A phenylalanine lies at the end of a short helix, one turn from another, in this PemK/MazF family toxin from a type II toxin-antitoxin system of Faecalibacillus. The binder is an antibody Fv, numbered sequentially along each chain. All structures and binding outcomes here are predicted, not measured.

Target sequence: MYSICGSVANKYHYCDVFWVDLNNKCTGYYQHKQSGLRPCIIVSNDFNNSFCDLVTIIPVTTKKDNLPQHRSIMLRGRKNYILPEQITTIPKKWLKEKMCHLNDANIQEVKMSMKIQYNL

Starting design: VH: EVQLVQSGAEVKKPGSSVKVSCKASGGNFSDGAISWVRQAPGQGLEWMGGIFPGPGTKNYAQKFQGRVTITADESTSTAYMELSSLRSEDTAVYYCARYEYIDDDDDDGGASWGQGTLVTVSS VL: NFMLTQPHSVSESPGKTVTISCTRSSGSIRSNYIYWYQQRPGSAPTTVIYRGSKRPSGVPDRFSGSIDSSSNSASLTISGLKTEDEADYYCQSSDFSRQSLVFGGGTKLTVL

Predicted complex (target, then binder):
Amino acid sequence: MYSICGSVANKYHYCDVFWVDLNNKCTGYYQHKQSGLRPCIIVSNDFNNSFCDLVTIIPVTTKKDNLPQHRSIMLRGRKNYILPEQITTIPKKWLKEKMCHLNDANIQEVKMSMKIQYNL
Amino acid sequence: EVQLVQSGAEVKKPGSSVKVSCKASGGNFSDGAISWVRQAPGQGLEWMGGIFPGPGTKNYAQKFQGRVTITADESTSTAYMELSSLRSEDTAVYYCARYEYIDDDDDDGGASWGQGTLVTVSS
Amino acid sequence: NFMLTQPHSVSESPGKTVTISCTRSSGSIRSNYIYWYQQRPGSAPTTVIYRGSKRPSGVPDRFSGSIDSSSNSASLTISGLKTEDEADYYCQSSDFSRQSLVFGGGTKLTVL
Repeated sequence: MYSICGSVANKYHYCDVFWVDLNNKCTGYYQHKQSGLRPCIIVSNDFNNSFCDLVTIIPVTTKKDNLPQHRSIMLRGRKNYILPEQITTIPKKWLKEKMCHLNDANIQEVKMSMKIQYNL
Repeated sequence: EVQLVQSGAEVKKPGSSVKVSCKASGGNFSDGAISWVRQAPGQGLEWMGGIFPGPGTKNYAQKFQGRVTITADESTSTAYMELSSLRSEDTAVYYCARYEYIDDDDDDGGASWGQGTLVTVSS
Repeated sequence: NFMLTQPHSVSESPGKTVTISCTRSSGSIRSNYIYWYQQRPGSAPTTVIYRGSKRPSGVPDRFSGSIDSSSNSASLTISGLKTEDEADYYCQSSDFSRQSLVFGGGTKLTVL
């Protein structure tokens, strides 16, 4: 008798990291964020993510700069920097594969990044 | 198909507490959201609160803040709602509902409802 | 907070079409998913529409849901009415700022 892991339900959680296709959705704000899928952190809460078509995301990059709000986290063995000034709301359908869910330490870095950027 | 089976009816005295269980079968319990909704006799549906069993996130309606506690046990696929300081106005049928939120490729049909649990509060 | 307003009752003859409205008092009706529930007397609610317009397996295609941004409302439309459709119908949305679900007051459908 098999225990069957059923269908994937509610797959968009706060601080999940997804590959997002930003370039093909006519998002002029992200035009210079070139090519392909981008890693993005979901920063909308679980209730929003369960009950509407939109999620709010913050992209990350491997390019370091010296801005204090660009806090770092490790993703798949590579250091990434959080870009809180590029916060945006997108349709869920732009979310592709889930990359991971952030651990508690990385969640604190996301919160600090937001606090610095938005004086929270 | 997700099925929800609730614990049986209860009769309680004012000032006591009640704990209703909701056992889910089918689907992935940790990926859904469980809500608790009550219906007083002759009245509409009233949301009490909910839980996301995976991340453990809980939300309560303001009216019930401080009186309601919602929990989930992933190992038994069971959610619980405890309402304290019961009053006669709390006499109602209490439902659990499970919301499945996956991408557009799943046809599981939104929300599944338990059969309801009658809680009668009388002196 | 916002409210979802439904008519208290509607009635229509078998074979005809009825539409039940669900009007959101503030914020856009499109901001959050709309669910529709059918509740027959003495029974638990069942979902007839989710995410505005989708039908669960087993719900007849004569049930349909729609959203009208200009009136800030959702609608449940039941065509080819049958006597078994006589029930209470509730719309439901969510409130992002309060992280809560919001139910409409319900509509009693009578099939005459």

The starting design, which has no reliable bound pose, is the current lead. The first step puts aspartate in place of heavy Asn28 and phenylalanine in place of light Tyr33, and predicted binding deteriorates. CDR-H1 gains a charge and CDR-L1 loses a hydroxyl, but with both poses uncertain, contacts cannot explain the decline.

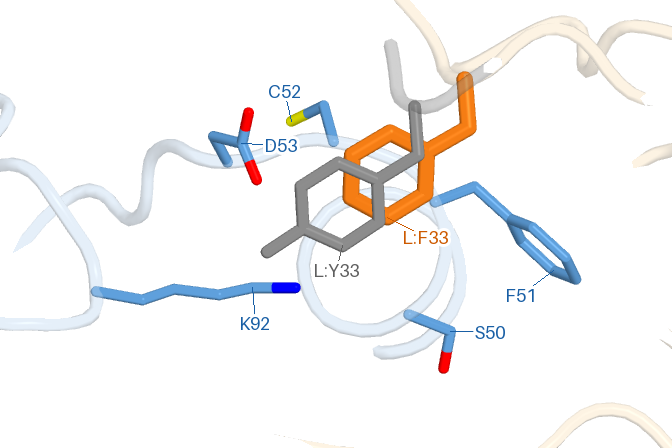
Phenylalanine (orange) in place of light Tyr33 (gray), with target Ser50 to Asp53 and Lys92 (blue). In every panel, a dashed line is a polar contact in that particular model; the text counts only contacts that most of the models share.

Glycine in place of heavy Asp31, with glutamate in place of heavy Phe52, reduces modelled engagement. CDR-H1 loses an acid, while CDR-H2 takes one in exchange for an aromatic ring. The pose remains unresolved.

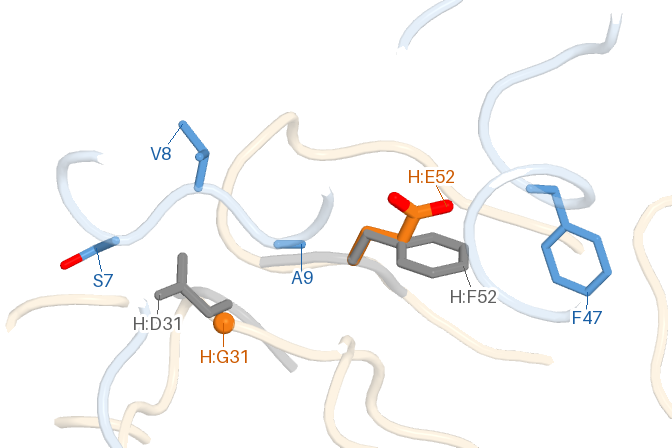
Heavy Gly31 and Glu52 with target Ser7, Val8, Ala9 and Phe47, the old binder overlaid on the new pose.

The next step combines lysine in place of heavy Gly32, phenylalanine in place of both heavy Ile102 and light Ser100, and leucine in place of light Tyr33. Estimated affinity is lower than the current lead's. Four loops change without yielding a dependable pose, so the cause is unclear.

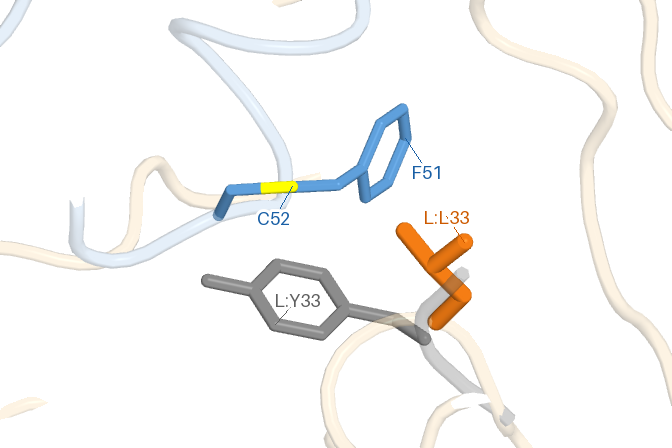
Leucine in place of light Tyr33 with target Phe51 and Cys52, the old binder overlaid on the new pose.

With asparagine in place of heavy Gly27 and tryptophan in place of heavy Asp103, predicted binding deteriorates. Both add bulk, in CDR-H1 and CDR-H3 respectively, but there are still no trustworthy contacts to interpret.

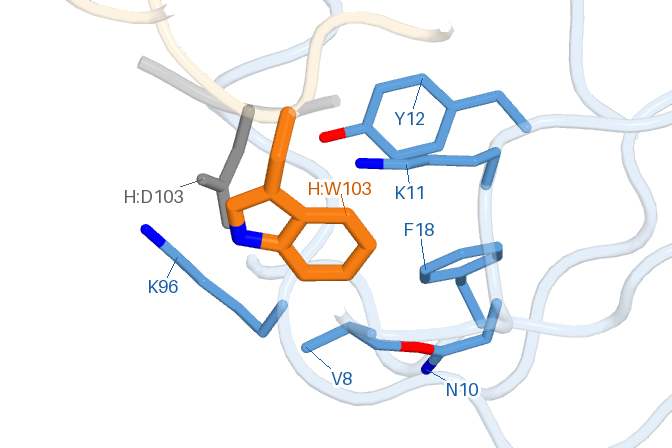
Tryptophan in place of heavy Asp103, with target Asn10 to Tyr12, Phe18 and Lys96.

The heavy chain next takes tyrosine in place of Ala33, methionine in place of Tyr101, and glycine in place of both Ile102 and Asp104. Modelled engagement improves, and this becomes the current lead. A pose now emerges in which heavy Tyr33, in CDR-H1, rests against target Phe47 and Phe51. In CDR-H3, Met101 meets target His13 and Asp46, while both glycines graze target Asn10, and Gly102 also brushes target Lys11. The new ring plausibly suits the aromatic helix face and the glycines may let the loop approach, though no replacement can take sole credit.

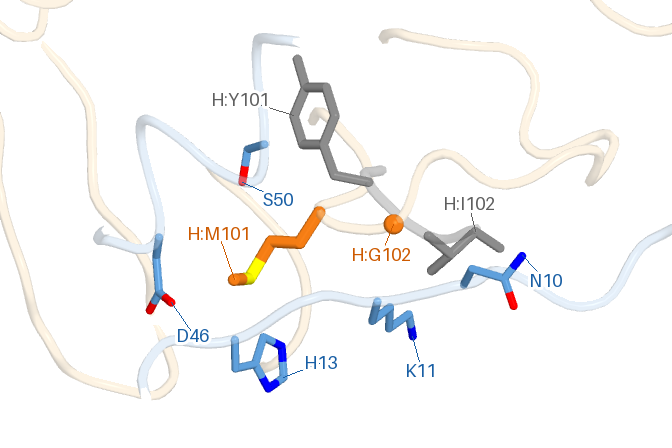
Heavy Met101 and Gly102 with target Asn10, Lys11, His13 and Asp46, the old binder overlaid on the new pose.

Glycine in place of light Asn32 and isoleucine in place of light Phe96 raise estimated affinity, and both are carried forward. Light Gly32 brushes target Phe51, as the asparagine does, and also Cys52. In CDR-L3, Ile96 covers the same target residues as the ring it replaces: Phe47, Asn48, Phe51 and Cys52. A smaller hydrophobe may fit better, but the contacts hardly explain the gain, since heavy Met101 and Asp103 lose their packing with target His13 and Lys92 respectively.

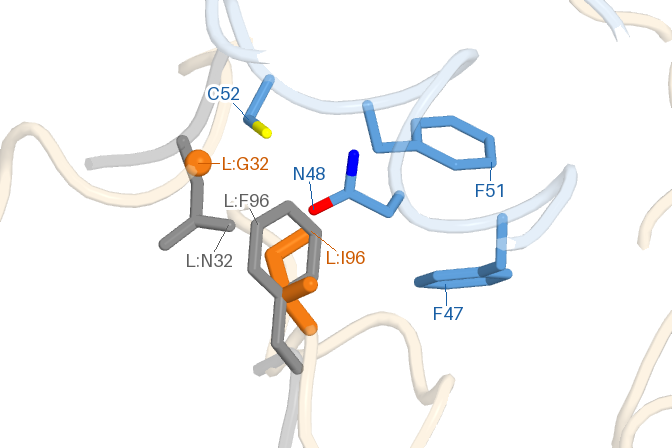
Light Gly32 and Ile96 with target Phe47, Asn48, Phe51 and Cys52.

With asparagine in place of heavy Tyr99 and valine in place of heavy Met101, binding is predicted to weaken. The tyrosine, at the base of CDR-H3, lies against target Phe51, which asparagine scarcely reaches. Valine keeps methionine's contact with target Ser50, although light Tyr33 loses its own. Poorer cover of the target ring is one likely cost.

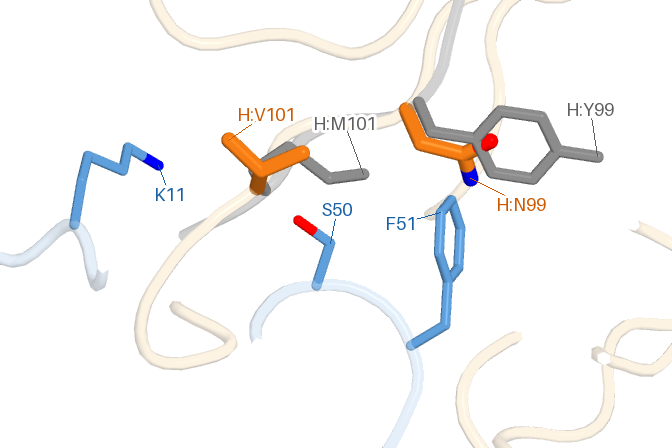
Heavy Asn99 and Val101 with target Lys11, Ser50 and Phe51.

Arginine in place of heavy Tyr99, with threonine in place of light Ile96, reduces computed engagement. Arginine still lies along target Phe51, but threonine keeps only target Asn48 and Cys52, giving up both phenylalanines. Light Tyr33 also loses its hydrogen bond to the backbone of target Cys52. A new salt bridge from heavy Asp103 to target Lys92 and a hydrogen bond from light Ser94 to the target Phe51 backbone apparently fail to compensate.

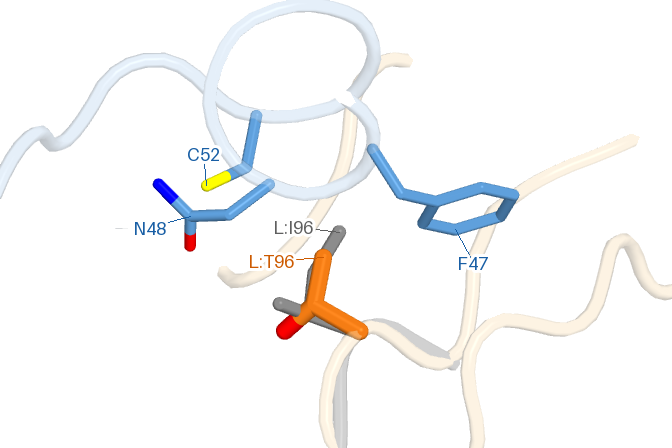
Threonine in place of light Ile96 with target Phe47, Asn48 and Cys52, the old binder overlaid on the new pose.

The next step puts tyrosine in place of heavy Asn59, isoleucine in place of heavy Tyr99, tryptophan in place of heavy Asp103 and valine in place of light Asp95. Estimated affinity falls far below the current lead's. In the lead, heavy Asn59 meets target Phe47, which light Asp95 grazes, heavy Tyr99 covers target Phe51, and heavy Asp103 hydrogen-bonds to target Tyr12. The variant cannot be placed reliably, so the loss cannot be traced to one replacement.

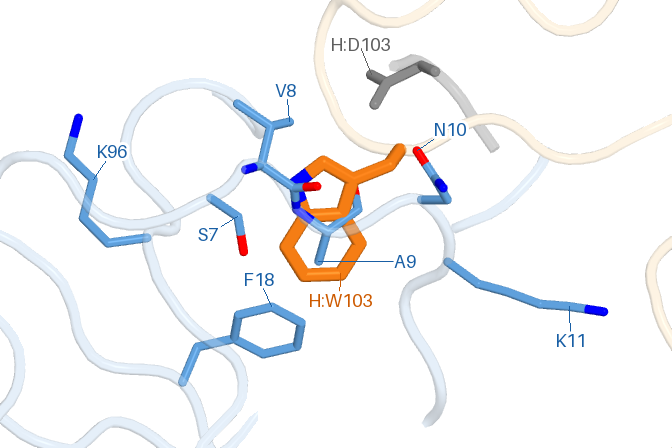
Tryptophan in place of heavy Asp103 with target Ser7 to Lys11, the variant overlaid on the earlier pose.

With leucine in place of heavy Tyr99 and tyrosine in place of heavy Met101, predicted binding deteriorates. Leucine retains contact with target Phe51, and the new tyrosine reaches target Lys11 as well as Ser50. The losses appear in the light chain, where Tyr33, Ile96 and Leu101 stop packing against target Ser50, Cys52 and Phe51 respectively. This suggests that CDR-H3 side chains affect how the light chain is seated.

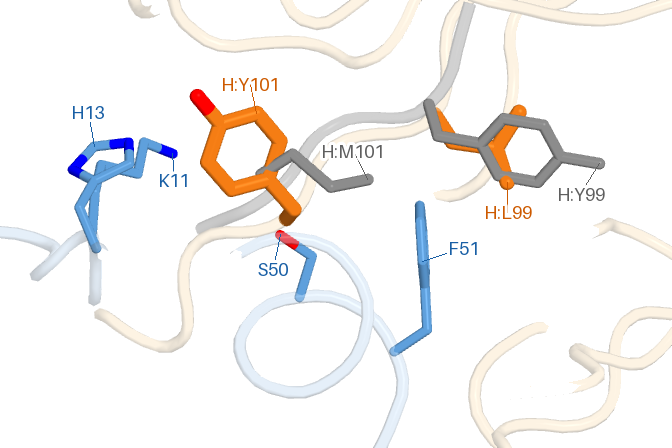
Heavy Leu99 and Tyr101 with target Lys11, His13, Ser50 and Phe51.

Histidine in place of both heavy Met101 and heavy Asp106 leaves modelled engagement comparable, and the current lead stands. Where methionine only leans on target Ser50, heavy His101 hydrogen-bonds to target His13 and Ser50 and meets Asp46. Heavy Asp31 also gains a bond to target His13, while heavy position 106 has no lasting contact either way. The added bonds may merely repay the cost of stripping water from polar groups.

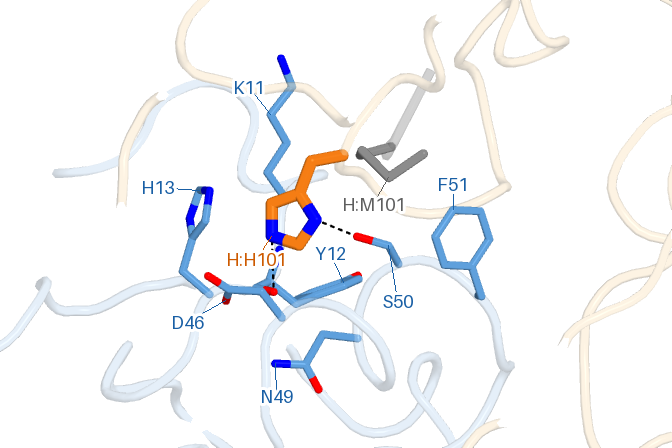
Histidine in place of heavy Met101, with target His13, Asp46, Ser50 and their neighbours.

With serine in place of both heavy Asp103 and heavy Asp106, estimated affinity is far higher, and the variant becomes the current lead. Heavy position 103 trades its hydrogen bond and packing with target Tyr12 for a bond from its backbone to target Lys92. Heavy position 106, previously unengaged, now rests on target Ala9. Elsewhere, heavy Asp31 bonds to target His13, heavy Met101 returns to that histidine, and heavy Glu100 settles against target Lys11. Removing two charges from a very acidic loop may ease internal repulsion and let it fit more closely, though the serines are not tested separately.

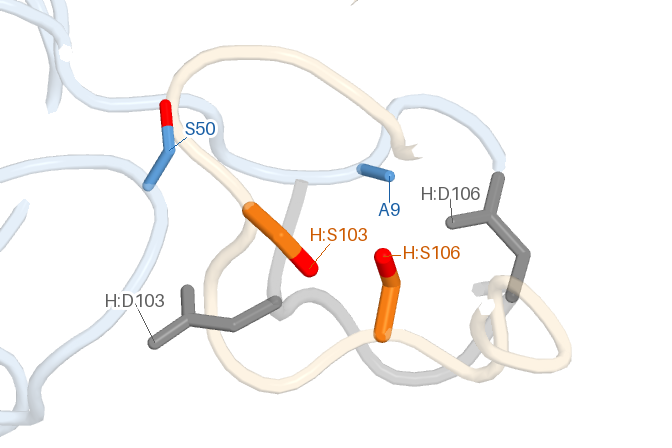
Heavy Ser103 and Ser106 with target Ala9 and Ser50, the old binder overlaid on the new pose.

With asparagine in place of heavy Ser30 and alanine in place of heavy Tyr33, predicted binding deteriorates sharply. Alanine gives up the tyrosine's hold on target Phe47 and Phe51, while heavy position 30 goes from unengaged to grazing target His13. Heavy Asp31 loses its bond to that histidine, and heavy Glu100 loses its salt bridge and packing with target Lys11. New contacts with target Asn45, Asp46 and Ser50 suggest a shifted binder, probably for want of the ring.

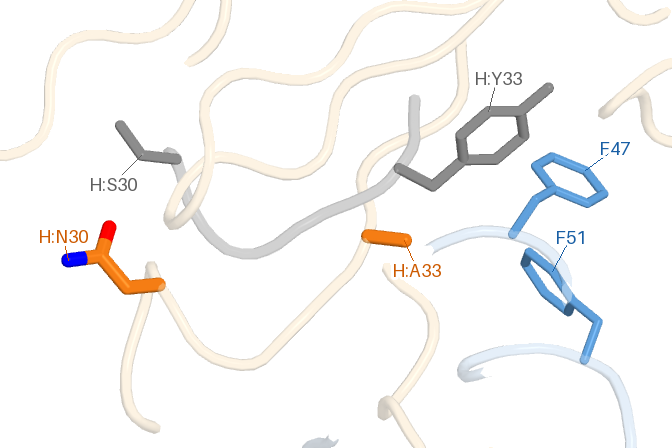
Heavy Asn30 and Ala33 with target Phe47 and Phe51.

Isoleucine in place of heavy Gly102, with asparagine in place of light Tyr33, greatly reduces modelled engagement. The glycine backbone hydrogen-bonds to target Ser50 and the backbone of target Tyr12, whereas isoleucine lies against target Ala9 and Lys11. Light Asn33 keeps the bonds to target Phe51 and Asp53, but loses those to Cys52 and Lys92 and covers less surface. The links from heavy Asp31 and Glu100 to target His13 and Lys11 disappear too. Either replacement could account for the drop.

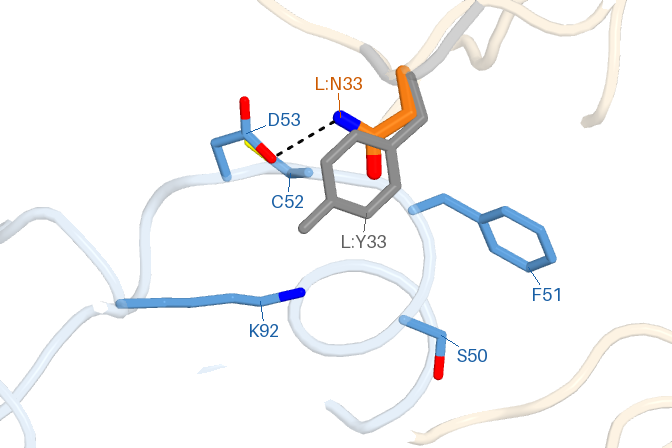
Asparagine in place of light Tyr33, with target Ser50 to Asp53 and Lys92.

The best design is the lead from the two-serine step, with a confidently modelled interface and far better predicted binding than the start. It carries heavy Tyr33, Met101, Gly102, Ser103, Gly104 and Ser106, with light Gly32 and Ile96.

Final design: VH: EVQLVQSGAEVKKPGSSVKVSCKASGGNFSDGYISWVRQAPGQGLEWMGGIFPGPGTKNYAQKFQGRVTITADESTSTAYMELSSLRSEDTAVYYCARYEMGSGDSDDGGASWGQGTLVTVSS VL: NFMLTQPHSVSESPGKTVTISCTRSSGSIRSGYIYWYQQRPGSAPTTVIYRGSKRPSGVPDRFSGSIDSSSNSASLTISGLKTEDEADYYCQSSDISRQSLVFGGGTKLTVL

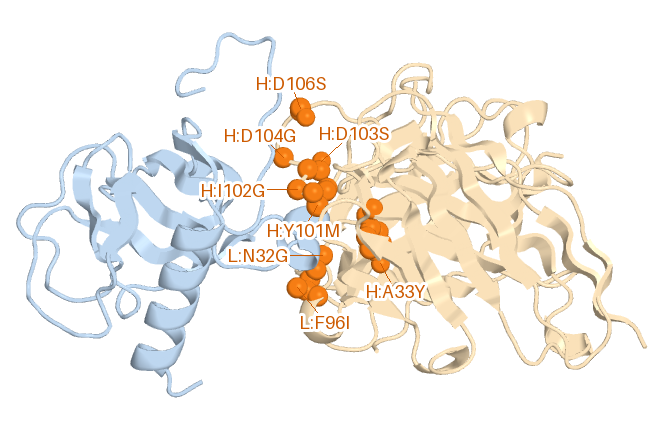
The whole final complex, with the target pale blue, the binder pale orange and side chains that differ from the start as orange spheres.

The predictions favor a binder that surrounds target Phe47 and Phe51 with aromatic and aliphatic side chains: heavy Tyr33, Phe52 and Tyr99, and light Ile96 and Leu101. They also favor tyrosine at light 33, which both packs along target Ser50 to Asp53 and hydrogen-bonds as far as target Lys92. Beside this patch, the acids heavy Asp31 and Glu100 pair with target Lys11. The preferred CDR-H3 has methionine at 101, with histidine apparently tolerated, and small, uncharged residues at 102, 103, 104 and 106, so that its backbone can supply hydrogen bonds.

The models argue against a small residue at heavy 33, a polar one at light 96, and bulk at heavy 102 or 103. Every variant replacing heavy Tyr99 or light Tyr33 also fares worse. These preferences all come from combined replacements, so each is an inference, but together they favor keeping the two target phenylalanines covered before adding polar contacts.